User: The target is arsenate reductase: MVVIHHNPDCGTSRNVLNIIKAAGYTPTVIEYLKEGWTKAQLLALFAATNLTPKTALRVSKSPAQELGLLSEDVTEETILEAMLEYPILVNRPIVCSEKGVKLCRPSETVLDLLEKWPEDEFYKEDGERVITTA

The starting binder is a nanobody: EVQVVESGGGLVQPGGSLRLSCAASGFPPTYSTAYMAWYRQAPGNQHERVAIIYFSGITKYPDSVKGRFTISRDNAKNTGYLQMNSLKSEDTAVYYCARRLVSPNDYESYEYWGQGTQVTVSS

Here is the predicted structure of the unmutated complex.
């Protein structure tokens, strides 16, 4: 079973989803921007990925700067609370499998979570090649 | 209808104090304030930001008012404040409250300004 916390407007998230499908999985797709996060869910994901709210924070194309979350003085708890209100602040995609939980940036790191890989070389949407042969 | 309204301005002697208020209403219920800022403008000058408080609670001040002005907020009342101490004649200006809102759906942000409140520091 593979679960992806997916943003369909994000190229990295789409590439990860497509790698999972090309490997022969039918993943559970969670659109976190529509569903939001719970505190318990984020704490579990961060523990499993060994991330903190600060290291999981999406800076680009998010309200992180306008919310004042980039200051050295801001606490991890403040960032976490902001992520509950603004789901876009959590970086993407976070993928779960029997092998673990990982923030898959760059996209090809999802291969570490898969027991089977795409048989042929995979190409990202921009034409970049992903080496999928073990 | 979105409204931002300043109050608390007036005439004060040098060395005195004033507390300005910034009341906000009519915001869509899911929007949050990303920051609230106070600006001032004296005749013939450009706007100068004199205080800002972010959603995170971080505040910043320019050197011209640091140590004399304090921005704060009461989120329950949807109201912000500017405490101005040790006022000088060069603090004479119209003071504006500006609030930046962030939409929960598209994360676009919009800035709303009040009409201003006059502060005059004169003997």
């Amino acid at each position: 079973m593979v679960v992806i916390h997916h943003n369909p407007d994000c190229g990295t998230s789409r590439n990860v989803l497509n790698i999972i499908k090309a490997a022969g999985y039918t993943p559970t797709v969670i659109e976190y921007l529509k569903e939001g996060w719970t505190k318990a869910q984020l704490l579990a994901l961060f523990a499993a990925t060994n991330l903190t709210p600060k290291t999981a924070l999406r800076v680009s194309k998010s309200p992180a700067q306008e919310l004042g979350l980039l200051s050295e003085d801001v606490t991890e708890e403040t960032i976490l609370e902001a992520m509950l209100e603004y789901p876009i602040l959590v970086n993407r995609p976070i993928v779960c499998s029997e092998k673990g939980v990982k923030l898959c940036r760059p996209s090809e790191t999802v291969l570490d979570l898969l027991e089977k890989w795409p048989e042929d070389e995979f190409y990202k949407e921009d034409g970049e090649r992903v080496i999928t042969t073990a | 209808e979105v409204q931002v309204v300043e109050s608390g301005g007036g005439l004060v002697q040098p060395g005195g104090s004033l507390r300005l208020s910034c009341a906000a209403s009519g915001f869509p219920p899911t929007y949050s304030t990303a920051y609230m800022a106070w600006y001032r403008q004296a005749p013939g000058n450009q706007h100068e930001r004199v205080a800002i408080i972010y959603f995170s609670g971080i505040t910043k001040y320019p050197d011209s008012v640091k140590g004399r002005f304090t921005i704060s907020r009461d989120n329950a009342k949807n109201t912000g404040y500017l405490q101005m101490n040790s006022l000088k004649s060069e603090d004479t200006a119209v003071y504006y409250c500006a609030r930046r809102l962030v939409s929960p759906n598209d994360y676009e942000s919009y800035e709303y300004w009040g009409q201003g409140t006059q502060v005059t520091v004169s003997s």

Where do they meet?

Reply: The site spans target helices and loops from about Pro63 to Tyr86, mixing hydrophobic side chains with acidic ones. The binder's CDR2 lies against target Leu67 and Gly68, while CDR1 and CDR3 approach target Glu66 and Tyr86. Numbering is sequential along each chain and follows no antibody scheme. All structures and binding outcomes here are computed rather than measured.

User: Does Tyr107Asp reduce the binder's affinity for the target?

Reply: Yes, predicted affinity falls sharply. In CDR3, Tyr107 rests against target Pro63, Tyr86 and Ile88, whereas the mutant cannot be placed reliably. A negative charge probably suits this hydrophobic patch poorly. The starting sequence remains the working design.

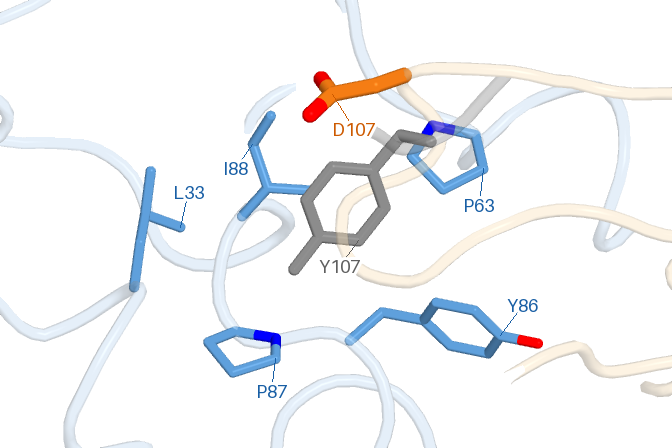
Tyr107Asp laid onto the earlier pose, with the old side chain gray, the new one orange, and target residues including Pro63, Tyr86 and Ile88 blue. Here and below, any dashes link polar atoms that lie close in one sampled model; some don't hold up in repeat predictions, and the text doesn't count them.

User: Suppose Tyr35Asn were present. Would this be a poorer binder?

Reply: No, it is predicted to be a better one. Tyr35 in CDR1 only grazes target Glu66, while asparagine hydrogen-bonds to that residue's backbone. The smaller side chain may also let its neighbors settle in, since binder Ala34 and Tyr54 gain contact with target Leu67 and Glu66, respectively. Tyr35Asn joins the working design.

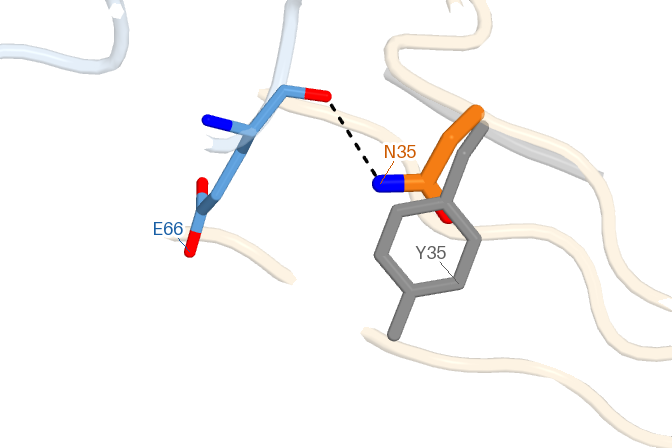
Tyr35Asn beside target Glu66.

User: Does Asn35Pro disrupt association with the target?

Reply: Yes, modelled association is severely disrupted. Asn35 bonds to the backbone of target Glu66, but with proline no dependable binding arrangement emerges. Proline cannot donate that hydrogen bond and may also distort CDR1. Asn35 stays.

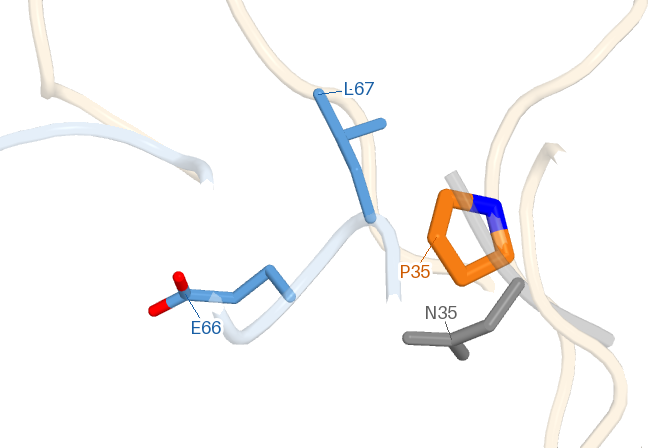
Asn35Pro with target Glu66 and Leu67.

User: Does Ala34Leu/Ser56Lys reduce affinity?

Reply: Yes, predicted affinity decreases. Leu34 extends CDR1's contacts to target Pro63 and Tyr86, and Lys56 in CDR2 forms a salt bridge with target Glu81. However, Ser56's hydrogen bonds to the backbone of target Leu67 and Gly68 disappear. That loss may outweigh the gains, though the two mutations' effects cannot be separated. Neither is kept.

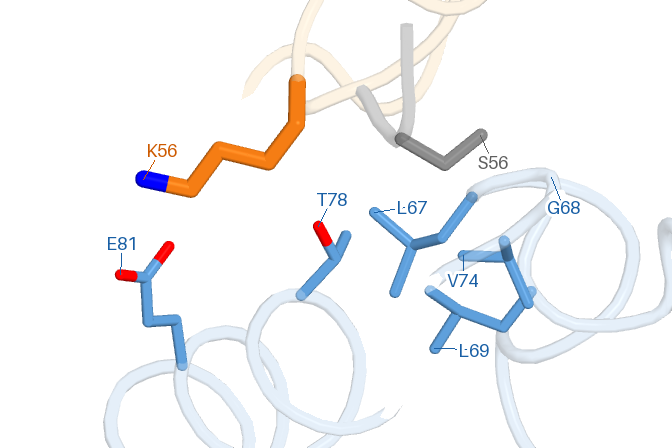
Ser56Lys with target Leu67, Gly68 and Glu81.

User: Suppose Ile58Pro/Tyr107Phe were present. Would binding be poorer?

Reply: Yes, it is expected to be far poorer. Binder Ile58 normally touches target Ser71, Asp73 and Val74, and binder Tyr107 meets target Leu33, Tyr86 and Ile88. The mutant has no trustworthy placement. Proline straining CDR2 is plausible, but the missing tyrosine hydroxyl could also contribute. The working design is unchanged.

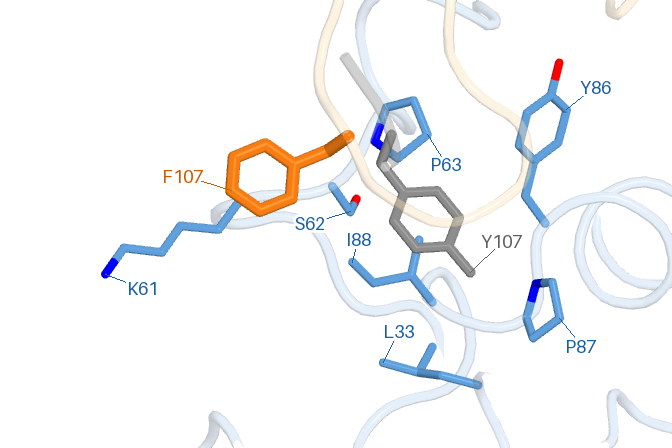
Tyr107Phe with target Leu33, Tyr86 and Ile88.

User: Does Phe55Leu/Ser109Tyr disrupt association?

Reply: Yes, the predicted disruption is large. Phe55 in CDR2 lies against target Leu67 and Ala82, while Ser109 in CDR3 skims target Glu66. The mutant yields no reliable complex, so contacts cannot tell us whether losing one ring or adding the other is responsible. Both mutations are dropped.

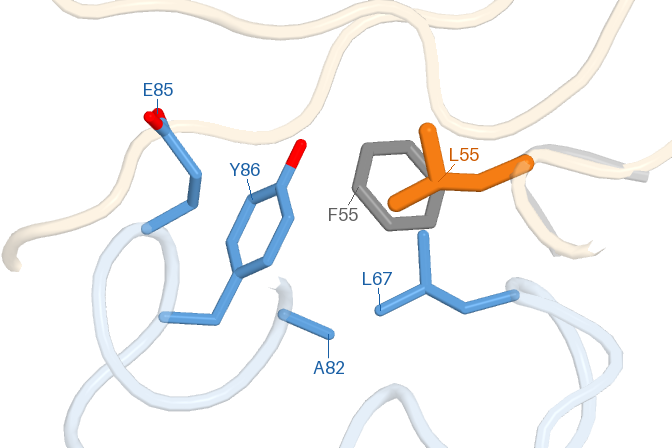
Phe55Leu with target Leu67, Ala82, Glu85 and Tyr86.

User: Does Phe55Trp reduce affinity?

Reply: No, computed affinity increases. Tryptophan keeps phenylalanine's contacts with target Leu67 and Ala82 and also reaches target Glu81. Its broader ring system probably covers this helical surface more fully. The working design now carries Asn35 and Trp55.

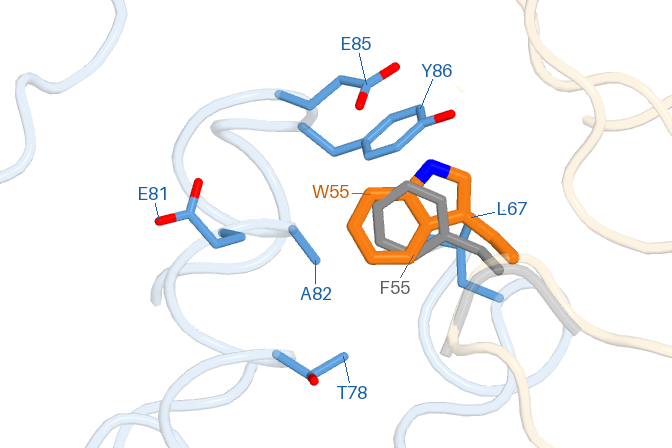
Phe55Trp with target Leu67, Glu81 and Ala82.

User: With Trp55Tyr/Ile58Asn, would the nanobody become a poorer binder?

Reply: Yes, a poorer one by prediction. Binder Tyr55 gives up contact with target Glu81 and hydrogen-bonds to target Glu85. Binder Asn58 forms hydrogen bonds with target Ser71 and Asp73, where isoleucine makes packing contacts. Such bonds compete with water and may not repay the lost packing. Trp55 and Ile58 stay.

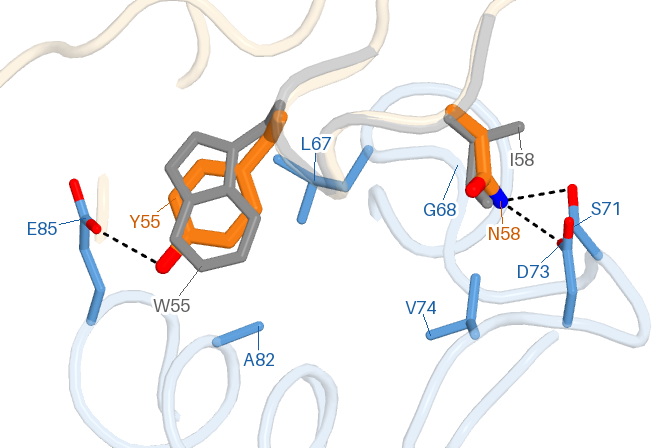
Trp55Tyr/Ile58Asn with target Leu67, Ser71, Asp73 and Glu85.

User: Does Asn35Tyr/Trp55Tyr disrupt association?

Reply: Yes, modelled association suffers greatly. Binder position 35 loses its bond to the backbone of target Glu66, and Tyr55 again trades target Glu81 for Glu85. New polar links from binder Arg100 and Ser109 to target Glu66 do not appear to compensate. The result fits the earlier advantage of Asn35, and neither mutation is kept.

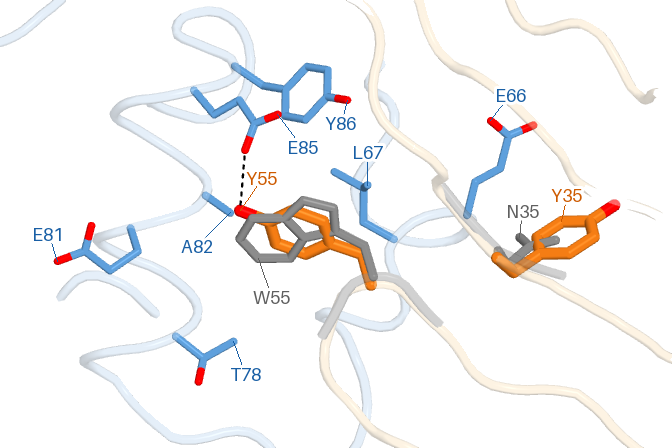
Asn35Tyr/Trp55Tyr with target Glu66, Leu67, Glu81 and Glu85.

User: Does Ser56Leu reduce affinity?

Reply: Yes, predicted affinity drops steeply. Leucine touches target Thr78 but loses serine's hydrogen bonds to target Leu67 and Gly68, including the one joining the two backbones. The bulkier side chain probably holds CDR2 away from the target's main chain. Ser56 stays.

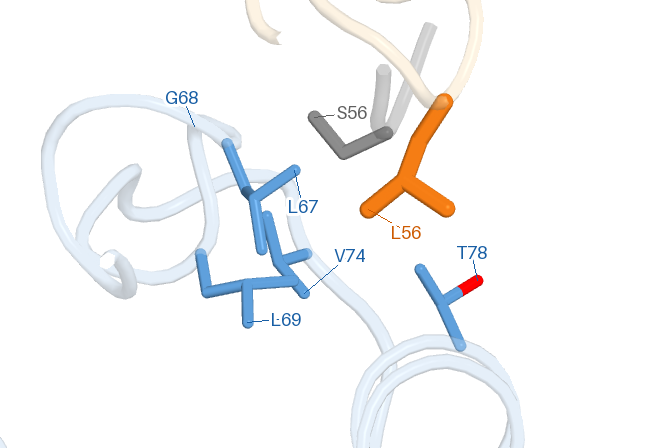
Ser56Leu with target Leu67, Gly68 and Thr78.

User: Suppose Tyr54Val were present. Would the binder be poorer?

Reply: Yes, much poorer in the predictions. Valine at this CDR2 position still meets target Leu67 and Gly68 but no longer reaches Glu66. Binder Ser56 also loses a hydrogen bond to target Leu67 and its packing against Gly68, suggesting that the ring helps position the loop. Tyr54 is retained.

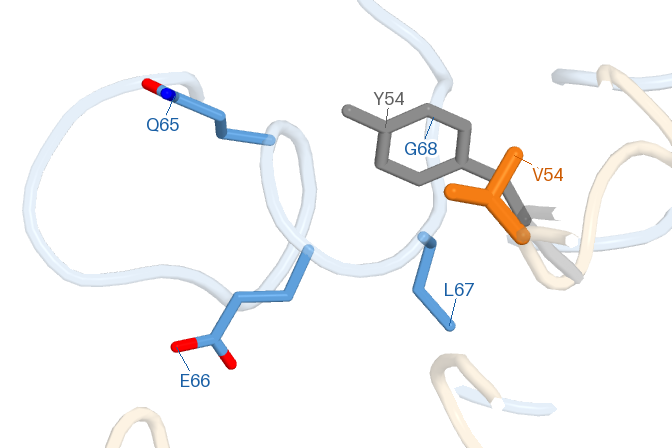
Tyr54Val with target Glu66, Leu67 and Gly68.

User: Does Trp55Phe/Ser56Pro disrupt association?

Reply: Yes, association is predicted to weaken. Binder Phe55 keeps target Leu67 and picks up Tyr86, but loses Glu81 and Ala82. Binder Pro56, with neither a hydroxyl nor a backbone NH, touches target Thr78 and makes none of serine's hydrogen bonds. Either change could contribute, and neither is carried forward.

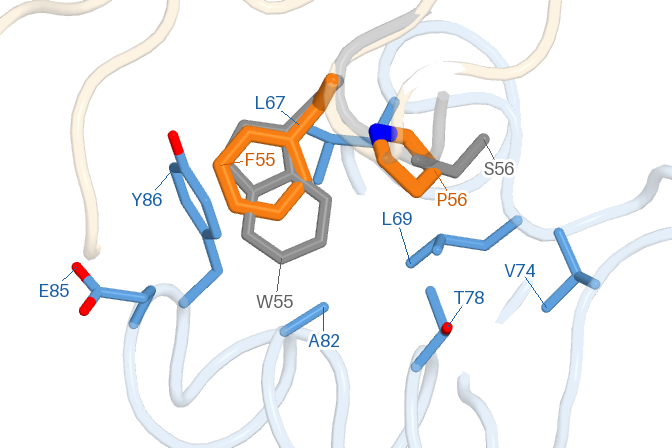
Trp55Phe/Ser56Pro with target Leu67, Thr78 and Tyr86.

User: Does Arg100Ser reduce affinity?

Reply: Yes, a large decrease is predicted. Arg100 in CDR3 lies against target Glu66 in the working design and forms a salt bridge with it in the starting one. With serine, the binder's placement becomes uncertain. Arginine's reach and positive charge probably both suit this acidic spot, and it stays.

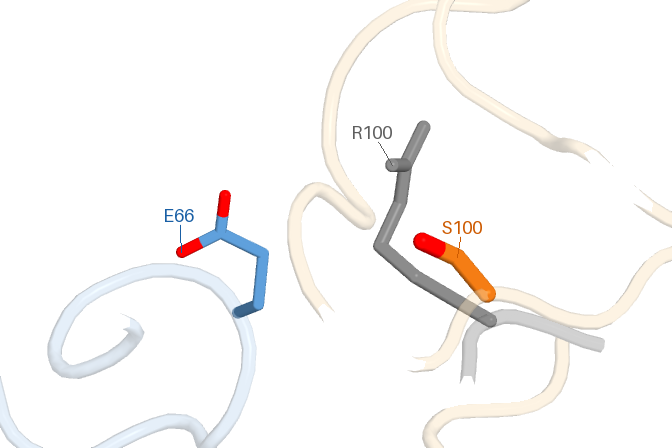
Arg100Ser laid onto the earlier pose, beside target Glu66.

User: Would Tyr54Phe/Ser56Asn make a poorer binder?

Reply: Yes, it is expected to. Binder Phe54 loses contact with target Glu66, and Asn56 merely brushes target Thr78, with serine's backbone bonds gone. Gains elsewhere, including a salt bridge from binder Lys60 to target Asp73, seem insufficient. Polarity alone may not be enough at position 56, though this pair does not isolate that effect. Both are set aside.

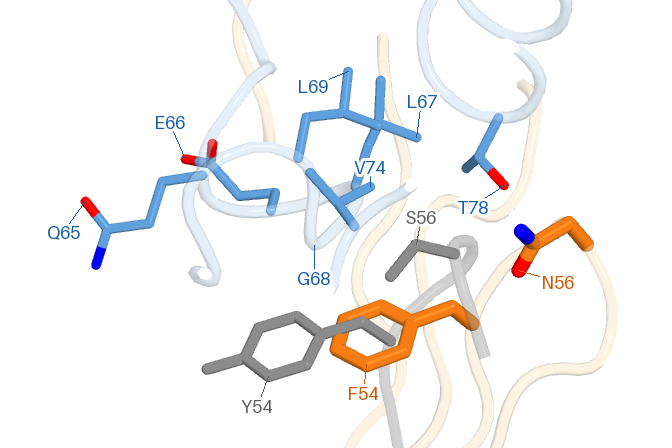
Tyr54Phe/Ser56Asn with target Glu66, Leu67, Gly68 and Thr78.

User: Does Thr33Leu/Trp55Tyr disrupt association?

Reply: Yes, computed association weakens. Binder position 33 in CDR1 makes no lasting target contact with either side chain. Binder Tyr55 again bonds to target Glu85 and loses Glu81. The smaller ring is the likelier cause, although an indirect effect on CDR1 is possible. The working design stays as it is.

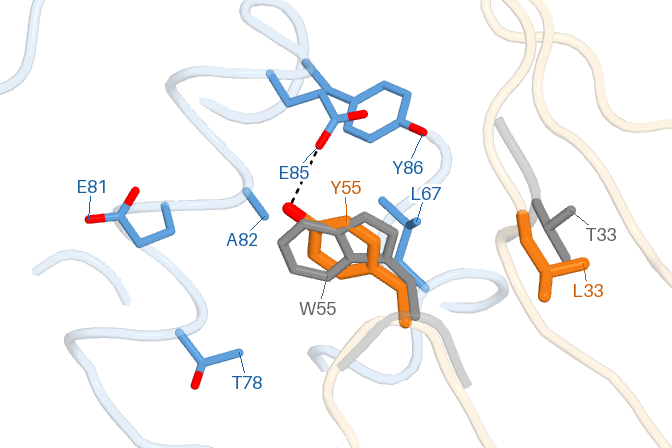
Thr33Leu/Trp55Tyr with target Leu67, Glu81, Ala82 and Glu85.

User: Does Tyr107Pro/Ser109Asn reduce affinity?

Reply: No, predicted affinity rises. Proline gives up binder Tyr107's contacts with target Leu33, Tyr86, Pro87 and Ile88, while Asn109, like serine, only grazes target Glu66. Binder Pro104 now meets target Tyr86, and binder Val102 leaves target Pro63. These contacts do not readily explain the gain. CDR3 may adopt a more favorable shape, but neither mutation can be credited alone. Both enter the working design.

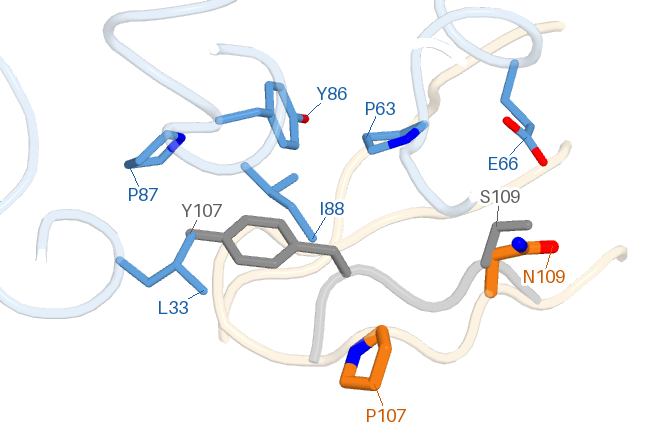
Tyr107Pro/Ser109Asn with target Pro63, Glu66, Tyr86 and Ile88.

User: Suppose Ile58Phe were present. Would binding be poorer?

Reply: Yes, modelled binding is far poorer. Phenylalanine keeps isoleucine's contact with target Ser71 but loses Asp73. A large, flat ring probably fits this target loop less well than a compact, branched side chain. Ile58 stays.

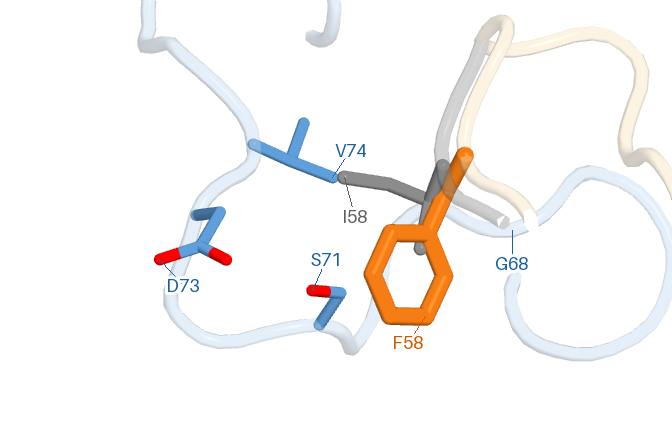
Ile58Phe with target Ser71, Asp73 and Val74.

User: Does Ser56Ile disrupt association?

Reply: Yes, severe disruption is predicted. Isoleucine touches target Gly68, Val74 and Thr78 but makes none of serine's hydrogen bonds. Binder Trp55 also loses target Glu81, and binder Ile58 loses target Ser71 and Asp73, suggesting that the extra bulk displaces CDR2. Ser56 is retained.

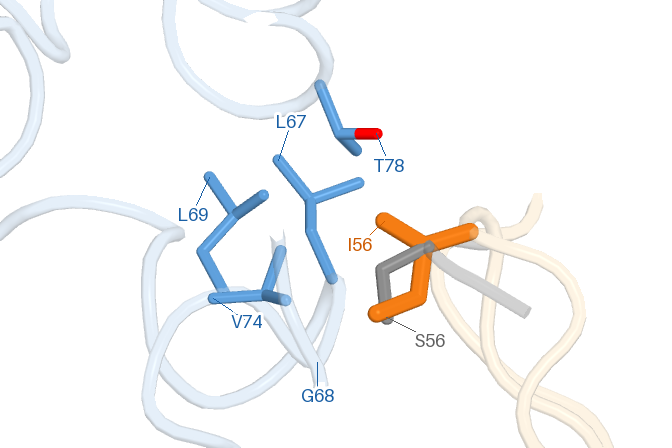
Ser56Ile with target Gly68, Val74 and Thr78.

User: Which design ranks highest overall?

Reply: The one carrying Tyr35Asn/Phe55Trp/Tyr107Pro/Ser109Asn. It is predicted to bind far better than the start, and its interface is modelled with confidence.

Its sequence is: EVQVVESGGGLVQPGGSLRLSCAASGFPPTYSTANMAWYRQAPGNQHERVAIIYWSGITKYPDSVKGRFTISRDNAKNTGYLQMNSLKSEDTAVYYCARRLVSPNDPENYEYWGQGTQVTVSS

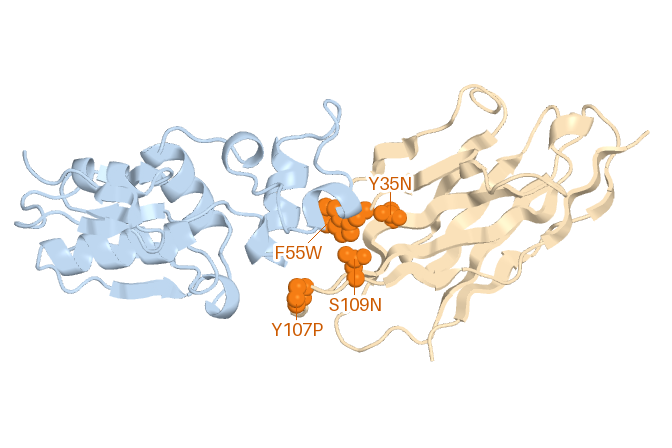
The whole final complex, with the target pale blue, the binder pale orange and side chains that differ from the start as orange spheres.

User: What does this target want from a binder?

Reply: The predictions favor hydrogen bonds to the target backbone from Glu66 to Gly68, made by small polar binder residues: asparagine at 35 and serine at 56. Around these, they favor tyrosine at binder position 54 over the same stretch, a broad tryptophan at 55 against target Leu67, Glu81 and Ala82, and a branched isoleucine at 58 against target Ser71 and Asp73. In CDR3, they favor the long, positive Arg100 beside target Glu66 and the Pro107/Asn109 pair, with binder Val102 and Pro104 resting on target Tyr86.

They disfavor replacing binder Ser56 with anything bulkier or with proline, shrinking Tyr54 or Arg100, and placing proline or tyrosine at 35, phenylalanine at 58 or aspartate at 107. In these models, extra salt bridges or hydrophobic contacts do not make up for losing the hydrogen bonds to the target's backbone.